# Fitting a nanobody to a Mycoplasma stress response protein

A site where strands and loops run alongside a helix poses a mixed chemical problem: a binder must cover hydrophobic side chains, satisfy exposed backbone and accommodate nearby charges. Here that surface belonged to an Asp23/Gls24 family envelope stress response protein from an unclassified Mycoplasma. Every structure and binding effect described below was predicted by computation, not measured.

Target sequence: MSWINVSYHSDQVYVVQESAILDSIKLCFANNKQIKLVNRPRISIDSKRNNCYIFLDVKVKLNSNKKVNVIIKELTKSIETSVKKLINITPKNIQISLLSLY

Starting nanobody: QVQLQESGGGLVQPGGSLRLSCAASGDISNFLSIGWYRQAPGHQRELVAVKLRSNSTYYTESVKGRFTISRDNARKMVYLQMNSLKPEDTAVYYCNAIGSPLVFSYFDSDDYWGQGTQVTVSS

This is the structural model for those sequences.
């Protein structure tokens, strides 16, 4: 099980497990009616153990009023915010592959 | 910058068919989506059809079974085959492409539109 070290005060570190990051991401999808995960999220933790890359496969429900890129951008910002609250740094990258429409 | 140019619009009788074409000035094979929108006078522009790079498609309910979106990446063309046309399909039709990297960064995705082609369904 992978983890991230998070600095707390200048001389302390606490640990965020990969599973906590995964749960935070899944909650963002649970709160969104227009976009769903297709596969399990993948997280790549960097060698310094202070940040991560996030890889998501998704499907999107379209209607006549929102373009697919707007829907994905809004979800990406939600994930960025939620993960930043956990690890005190913006994820290095959130890569989203749009596999289908439903 | 990619430019899109529609053609193939015109006047047709109810029940007729038209094939709209959209020529792209550059490679669109890796774009997030290609699609068609339409706008009738006094109405908002509405989505007609979208096709993803994965070939998954969406059609608005009023055109399902009648319209087919397709593309030819080698010729940089997007098509809309419109069958069983109705007066309600009368509108200006716009080609759209959404260019986006596979990796969503904090940048806006590029959004490309043609200038439109008129379709009129009237007896």
């Amino acid at each position: 099980m992978s983890w991230i070290n998070v600095s707390y005060h200048s001389d302390q570190v606490y640990v965020v497990q990969e599973s906590a990051i995964l749960d935070s991401i899944k909650l963002c999808f649970a709160n969104n009616k227009q976009i769903k995960l297709v596969n399990r999220p993948r997280i790549s933790i960097d060698s310094k153990r202070n940040n991560c890359y996030i890889f998501l496969d998704v499907k999107v429900k379209l209607n006549s009023n929102k373009k697919v890129n707007v829907i994905i951008k809004e979800l990406t910002k939600s994930i960025e915010t939620s993960v930043k609250k956990l690890i005190n740094i913006t994820p290095k990258n959130i890569q989203i592959s749009l596999l289908s429409l439903y | 910058q990619v430019q899109l140019q529609e053609s193939g619009g015109g006047l047709v009788q109810p029940g007729g068919s038209l094939r709209l074409s959209c020529a792209a000035s550059g490679d669109i094979s890796n774009f997030l989506s290609i699609g068609w929108y339409r706008q009738a006078p006094g109405h908002q522009r509405e989505l007609v059809a979208v096709k993803l790079r994965s070939n998954s498609t969406y059609y608005t309910e009023s055109v399902k079974g009648r319209f087919t979106i397709s593309r030819d990446n080698a010729r940089k063309m997007v098509y809309l085959q419109m069958n069983s046309l109705k007066p309600e399909d009368t509108a200006v039709y716009y080609c759209n492409a959404i260019g986006s990297p596979l990796v969503f960064s904090y940048f806006d995705s590029d959004d490309y539109w043609g200038q439109g082609t008129q379709v009129t369904v009237s007896s």

Residues are numbered sequentially along each chain, not by an antibody scheme. Initially, the binder's CDR2 lay against target Leu62 and Leu98 through Leu101, while CDR3 reached across the helix carrying Asn69, Ile72 and Lys73. Each variant was made from the template, meaning the best design so far.

## Serine 33 to proline

Changing serine 33 to proline in CDR1 was predicted to be very damaging. Ser33 had only grazed target Val68, yet the variant could not be placed confidently. So slight a contact explains little; proline may have distorted the binder's own backbone.

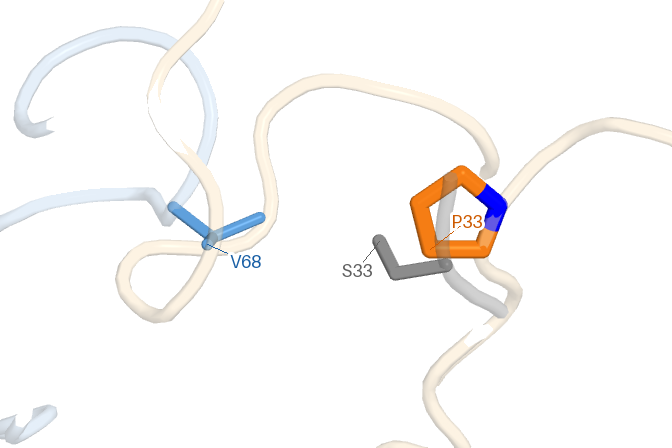
Serine 33 to proline on the earlier pose near target Val68, with the old side chain gray, the new orange and target residues blue. Dashes in these pictures mark polar contacts in a single prediction; the description keeps to bonds found in a majority of the models.

## Leucine 102 to glycine

The CDR3 edit of leucine 102 to glycine came out far behind in the prediction. Leu102 had merely brushed target Gln95, Ile96 and Ser97, but without it no reliable complex emerged. Glycine perhaps left the loop too flexible.

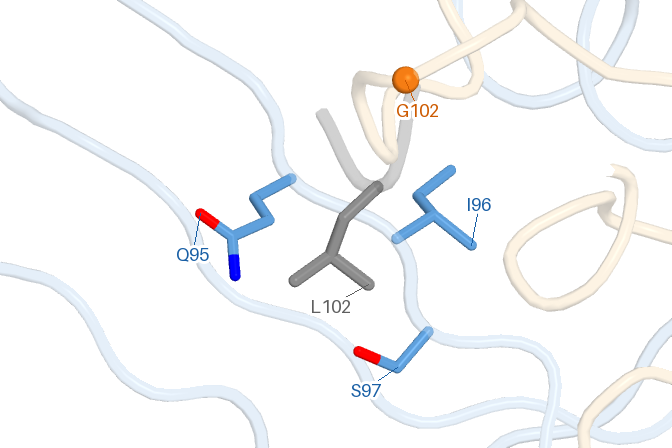
Leucine 102 to glycine on the earlier pose, beside target Gln95, Ile96 and Ser97.

## Serine 56 to asparagine and valine 103 to isoleucine

Together, serine 56 to asparagine and valine 103 to isoleucine were predicted to be harmless but no improvement, and the template stayed. Asn56 preserved the packing against target Ser100 and the hydrogen bond to the Leu101 backbone. Ile103 left target Gln95 for Asn69 and Ile72 and paired its backbone with Ile96. These added contacts brought no evident net benefit.

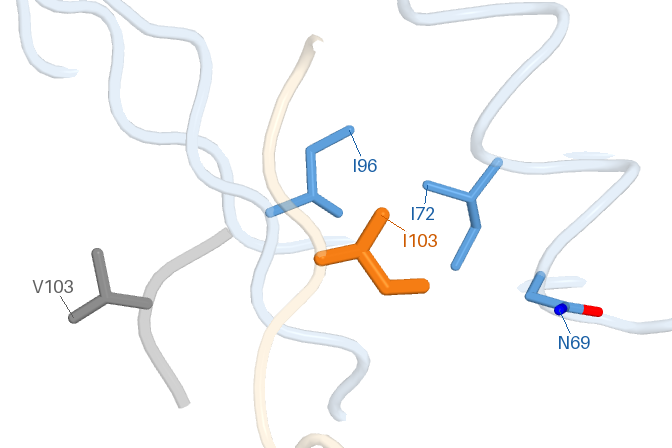
Valine 103 to isoleucine, with the old binder on the new pose, near target Asn69, Ile72 and Ile96.

## Leucine 52 to proline and leucine 102 to valine

The variant combining leucine 52 to proline with leucine 102 to valine badly underperformed in silico. Leu52 had rested against target Leu98, Ser100 and Leu101; now the binder's placement was uncertain. Proline could have disrupted that CDR2 surface, although the valine may share the blame.

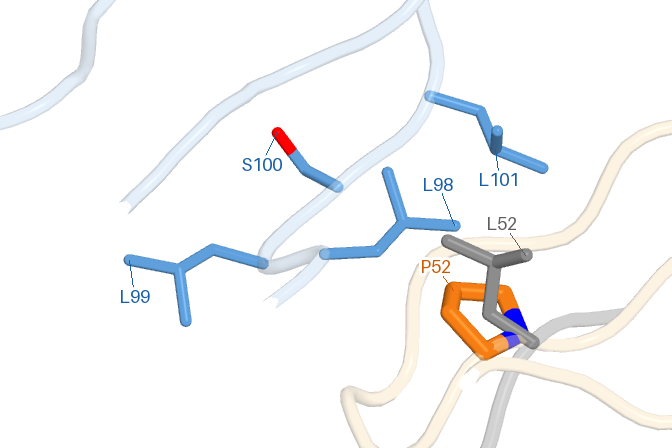
Leucine 52 to proline beside target Leu98 through Leu101.

## Leucine 52 to glycine and tyrosine 58 to proline

Editing leucine 52 to glycine and tyrosine 58 to proline was predicted to be severely harmful. Both original side chains had covered target Leu101, with Tyr58 also reaching Leu62. No convincing arrangement remained, plausibly because hydrophobic cover and backbone shape were altered together.

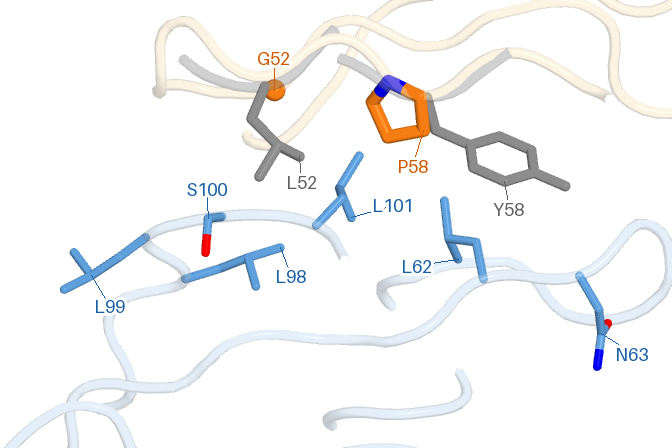
Leucine 52 to glycine and tyrosine 58 to proline on the earlier pose, near target Leu62, Leu98 and Leu101.

## Serine 56 to proline

With serine 56 changed to proline, the design fell far behind in the prediction. Ser56 had touched target Ser100 and hydrogen-bonded to the Leu101 backbone, and the variant found no dependable orientation. Unlike serine or asparagine, proline cannot donate a hydrogen bond and restricts the backbone, either of which could have mattered.

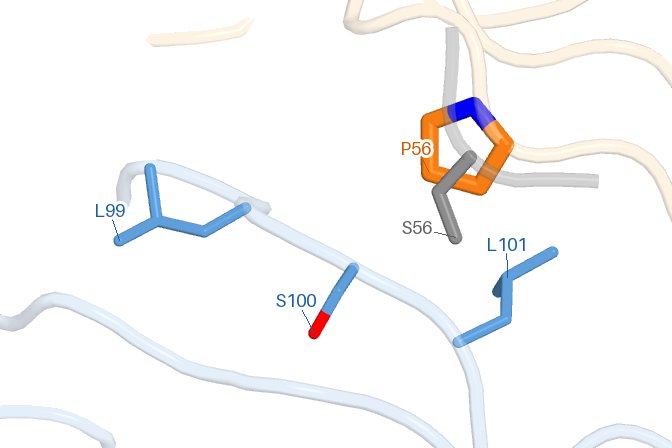
Serine 56 to proline beside target Leu99, Ser100 and Leu101.

## Phenylalanine 104 to tyrosine and serine 109 to aspartate

Pairing phenylalanine 104 to tyrosine with serine 109 to aspartate was predicted to be advantageous, and both edits entered the template. Whereas Phe104 had leaned on target Ile72, Tyr104 lay against Gln95 and hydrogen-bonded through its backbone to Lys73. Binder Val103 moved from target Gln95 to Ile72 and paired with the Ile96 backbone.

Asp109 only skimmed target Asn69, where serine had packed, and Lys73, though its charge may have suited the lysine. The reseated loop could explain the gain, but neither edit was tested alone.

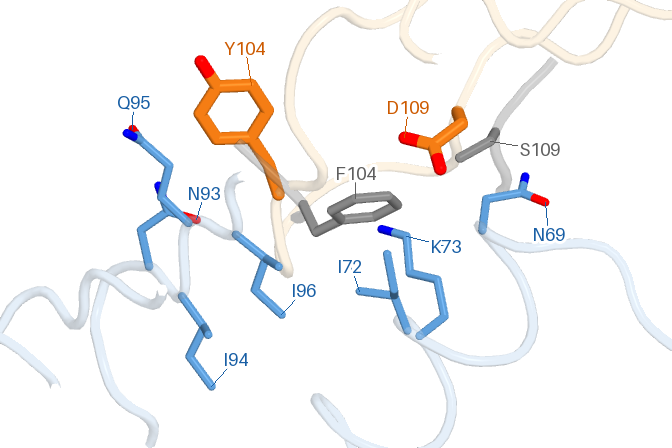
Phenylalanine 104 to tyrosine and serine 109 to aspartate, near target Asn69, Ile72, Lys73 and Gln95.

## Tyrosine 58 to tryptophan

Changing tyrosine 58 to tryptophan outperformed the template in silico and was carried forward. The larger ring kept target Leu62 and Leu101, spread onto Asn63 and Ser64, and hydrogen-bonded to the Leu62 backbone. Binder Leu47 also gained a backbone pairing with target Ser64. The indole's broad face and NH donor apparently suited this loop.

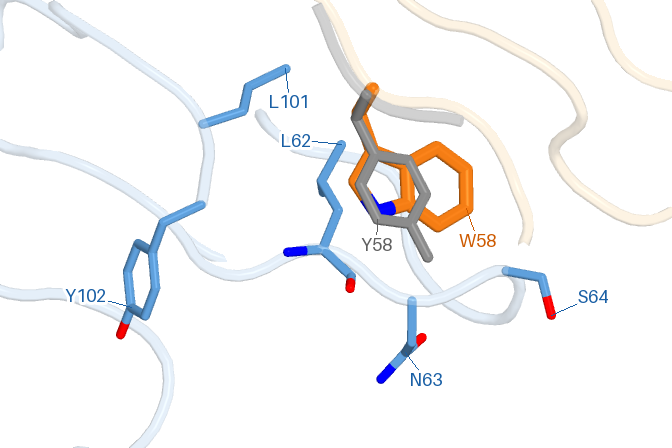
Tyrosine 58 to tryptophan beside target Leu62, Asn63, Ser64 and Leu101.

## Valine 103 to serine

The edit of valine 103 to serine was predicted to be highly damaging. Valine had sat against target Ile72 and Lys73 while pairing with the Ile96 backbone; serine scarcely reached Asn93. Binder Leu102 also lost its packing on target Gln95 and Ser97, suggesting that a hydrophobic anchor at 103 held its neighbours in place.

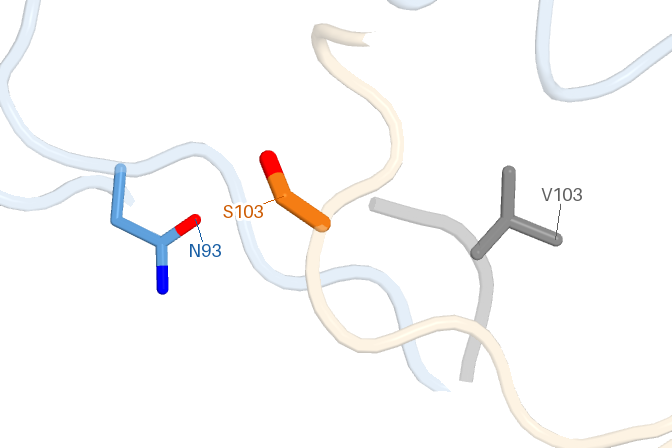
Valine 103 to serine, with the old binder on the new pose, near target Asn93.

## Tryptophan 58 to tyrosine and serine 105 to aspartate

Reverting tryptophan 58 to tyrosine while changing serine 105 to aspartate came out far behind in the prediction. Ser105 had been hydrogen-bonded to target Asn93 and Ile94, and the variant had no trustworthy placement. Since earlier templates had accommodated Tyr58, suspicion falls on forcing a carboxylate into that close network, though this was not isolated.

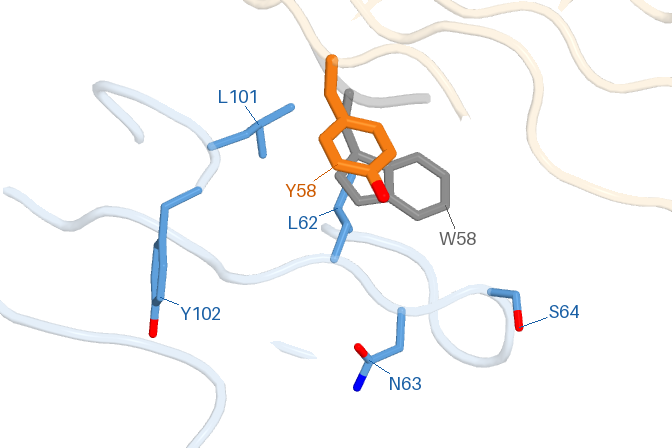
Tryptophan 58 to tyrosine near target Leu62, Asn63, Ser64 and Leu101.

## Serine 54 to isoleucine and valine 103 to leucine

A variant carrying serine 54 to isoleucine and valine 103 to leucine underperformed heavily in silico. Ile54 still touched target Leu99 but lost serine's hydrogen bond to its backbone. Leu103 gave up target Ile72 and Lys73 and only grazed Ile96. The missing hydroxyl, leucine's different branching, or both may have been responsible.

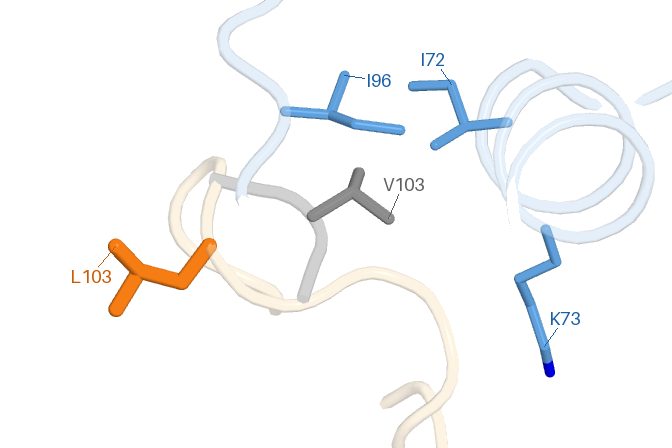
Valine 103 to leucine beside target Ile72, Lys73 and Ile96.

## Valine 103 to isoleucine and tyrosine 106 to arginine

The combination of valine 103 to isoleucine and tyrosine 106 to arginine came out ahead in the prediction and became the template. Isoleucine, β-branched like valine, kept the existing contacts and extended to target Asn69. Arg106 lay against target Asn93 as tyrosine had, adding a hydrogen bond through its own backbone. Ile103 had already appeared in a neutral pair, so it cannot simply take the credit.

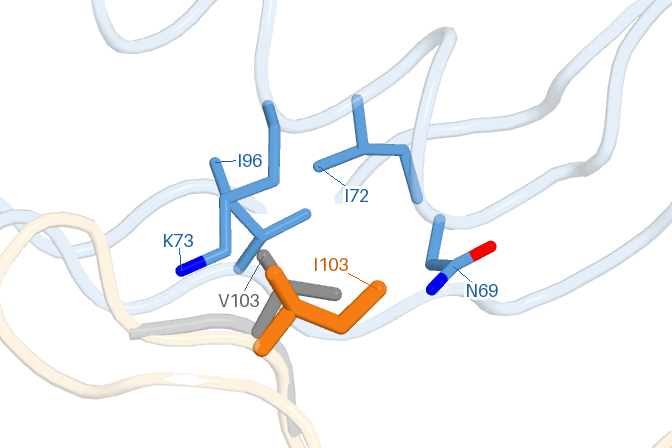
Valine 103 to isoleucine beside target Asn69, Ile72, Lys73 and Ile96.

## Leucine 102 to threonine and arginine 106 to tyrosine

Changing leucine 102 to threonine and arginine 106 to tyrosine was predicted to be very harmful. The shorter Thr102 retained target Gln95 but lost Ser97, and Tyr106 kept its packing on target Asn93 without the hydrogen bond. Tyr106 had served in earlier templates, so the size of the drop hints that leucine mattered.

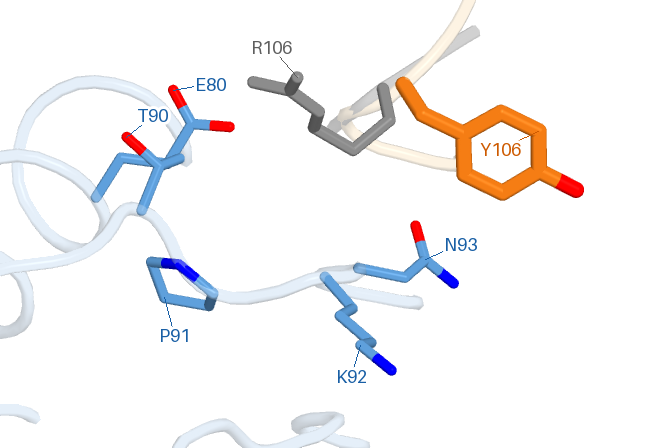
Arginine 106 to tyrosine near target Glu80 and Thr90 through Asn93.

## Arginine 106 to histidine

On its own, arginine 106 to histidine underperformed in silico. Histidine hydrogen-bonded to the backbone of target Lys92, but surrendered arginine's packing and hydrogen bond with Asn93. Staying against that strand residue seemed the more valuable arrangement.

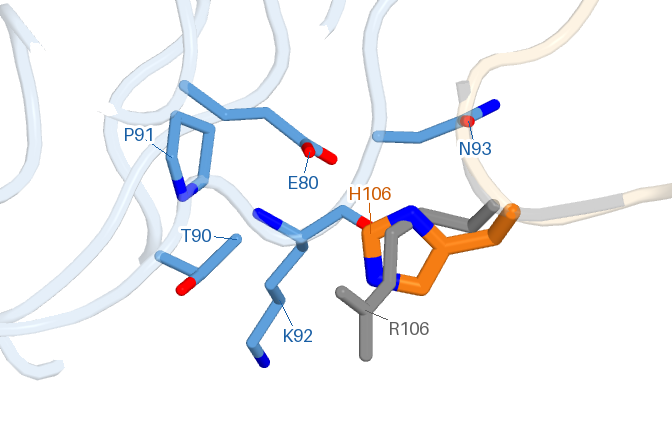
Arginine 106 to histidine near target Glu80, Lys92 and Asn93.

## Serine 56 to isoleucine and tyrosine 104 to leucine

Editing serine 56 to isoleucine and tyrosine 104 to leucine was predicted to be harmful. Leu104 reproduced tyrosine's contacts with target Lys73, Asn93 and Gln95. Ile56 touched target Ser100 and Leu101 but lost the hydrogen bond, and binder Ser54 and Trp58 lost theirs to the target backbone too. That pattern points toward the CDR2 edit without proving it.

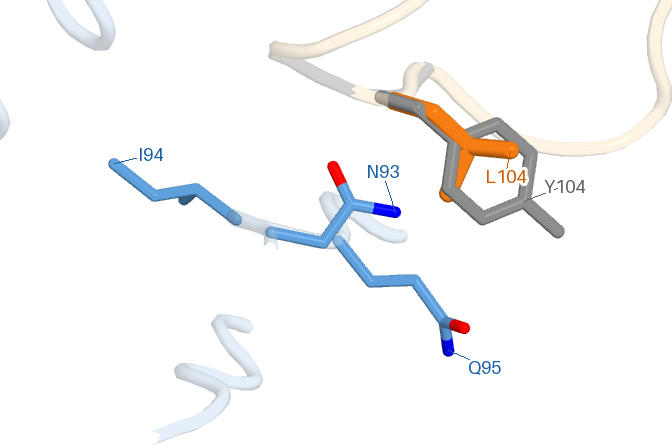
Tyrosine 104 to leucine beside target Asn93, Ile94 and Gln95.

## Isoleucine 103 to serine and tyrosine 104 to valine

Isoleucine 103 to serine, together with tyrosine 104 to valine, finished far behind in the prediction. Ser103 abandoned the target helix and Ile96 for a hydrogen bond to Asn93, while Val104 made only glancing contacts. This echoed the earlier serine at 103, consistent with the loop slipping without its anchor.

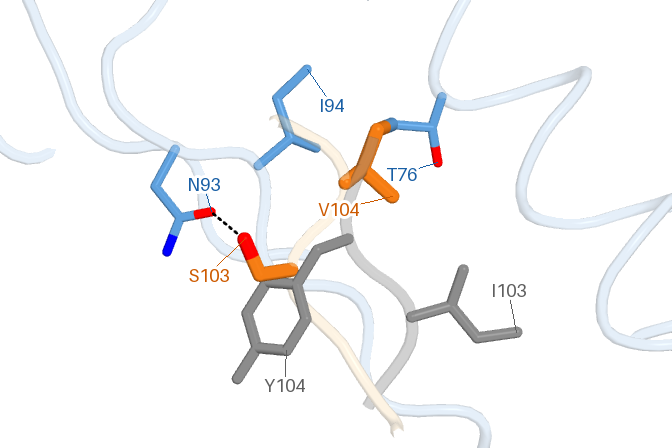
Isoleucine 103 to serine and tyrosine 104 to valine, with the old binder on the new pose, near target Thr76, Asn93 and Ile94.

## Leucine 52 to glutamine and serine 105 to histidine

Changing leucine 52 to glutamine and serine 105 to histidine was predicted to be severely damaging. Ser105 had nestled against target Thr76 and Ile94, hydrogen-bonding with Glu80, Asn93 and the Ile94 backbone. No confident complex formed. Histidine was probably too bulky there, and glutamine may have been too polar for target Leu98 and Leu101.

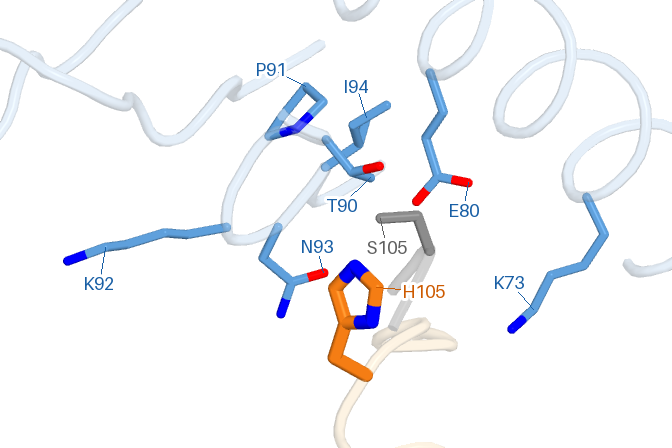
Serine 105 to histidine on the earlier pose, near target Glu80, Asn93 and Ile94.

## What this target wants from a binder

The best design overall was: QVQLQESGGGLVQPGGSLRLSCAASGDISNFLSIGWYRQAPGHQRELVAVKLRSNSTWYTESVKGRFTISRDNARKMVYLQMNSLKPEDTAVYYCNAIGSPLIYSRFDDDDYWGQGTQVTVSS

It carried tyrosine 58 to tryptophan, valine 103 to isoleucine, phenylalanine 104 to tyrosine, tyrosine 106 to arginine and serine 109 to aspartate. It came out far ahead of the start in the prediction, with a confidently modelled interface.

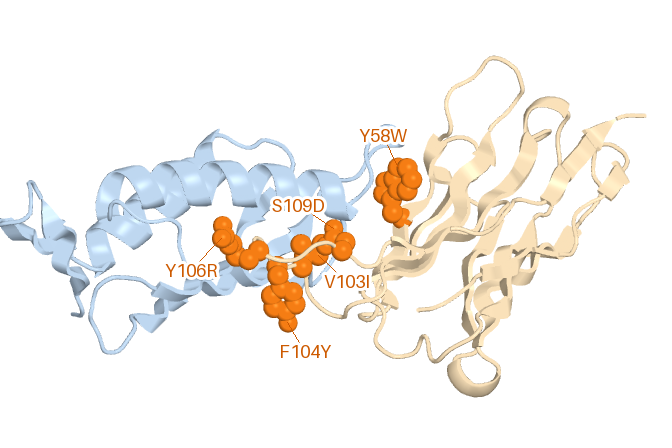
The final complex, with the target pale blue, the binder pale orange and side chains differing from the start as orange spheres.

The predictions favored a CDR3 that paired with the backbone of target Ile94 and Ile96 while anchoring against the helix. That meant a β-branched hydrophobic residue at binder position 103, leucine at 102, a small hydroxyl-bearing serine at 105, and arginine over histidine at 106. Tyr104 lay along the target strand, though the need for its ring remained unproven. Binder Asp109 and Asp111 formed salt bridges with target Lys73 and Lys67, respectively.

In CDR2, the predictions favored tryptophan at 58 against the target's Leu62 loop, leucine at 52 over target Leu98 and Leu101, and small hydrogen-bond donors at 54 and 56. They disfavored proline in CDR1 or CDR2, glycine in place of the leucines, and serine at 103. Leucine at 103 and bulk or charge at 105 also looked best avoided, although that evidence came only from paired edits.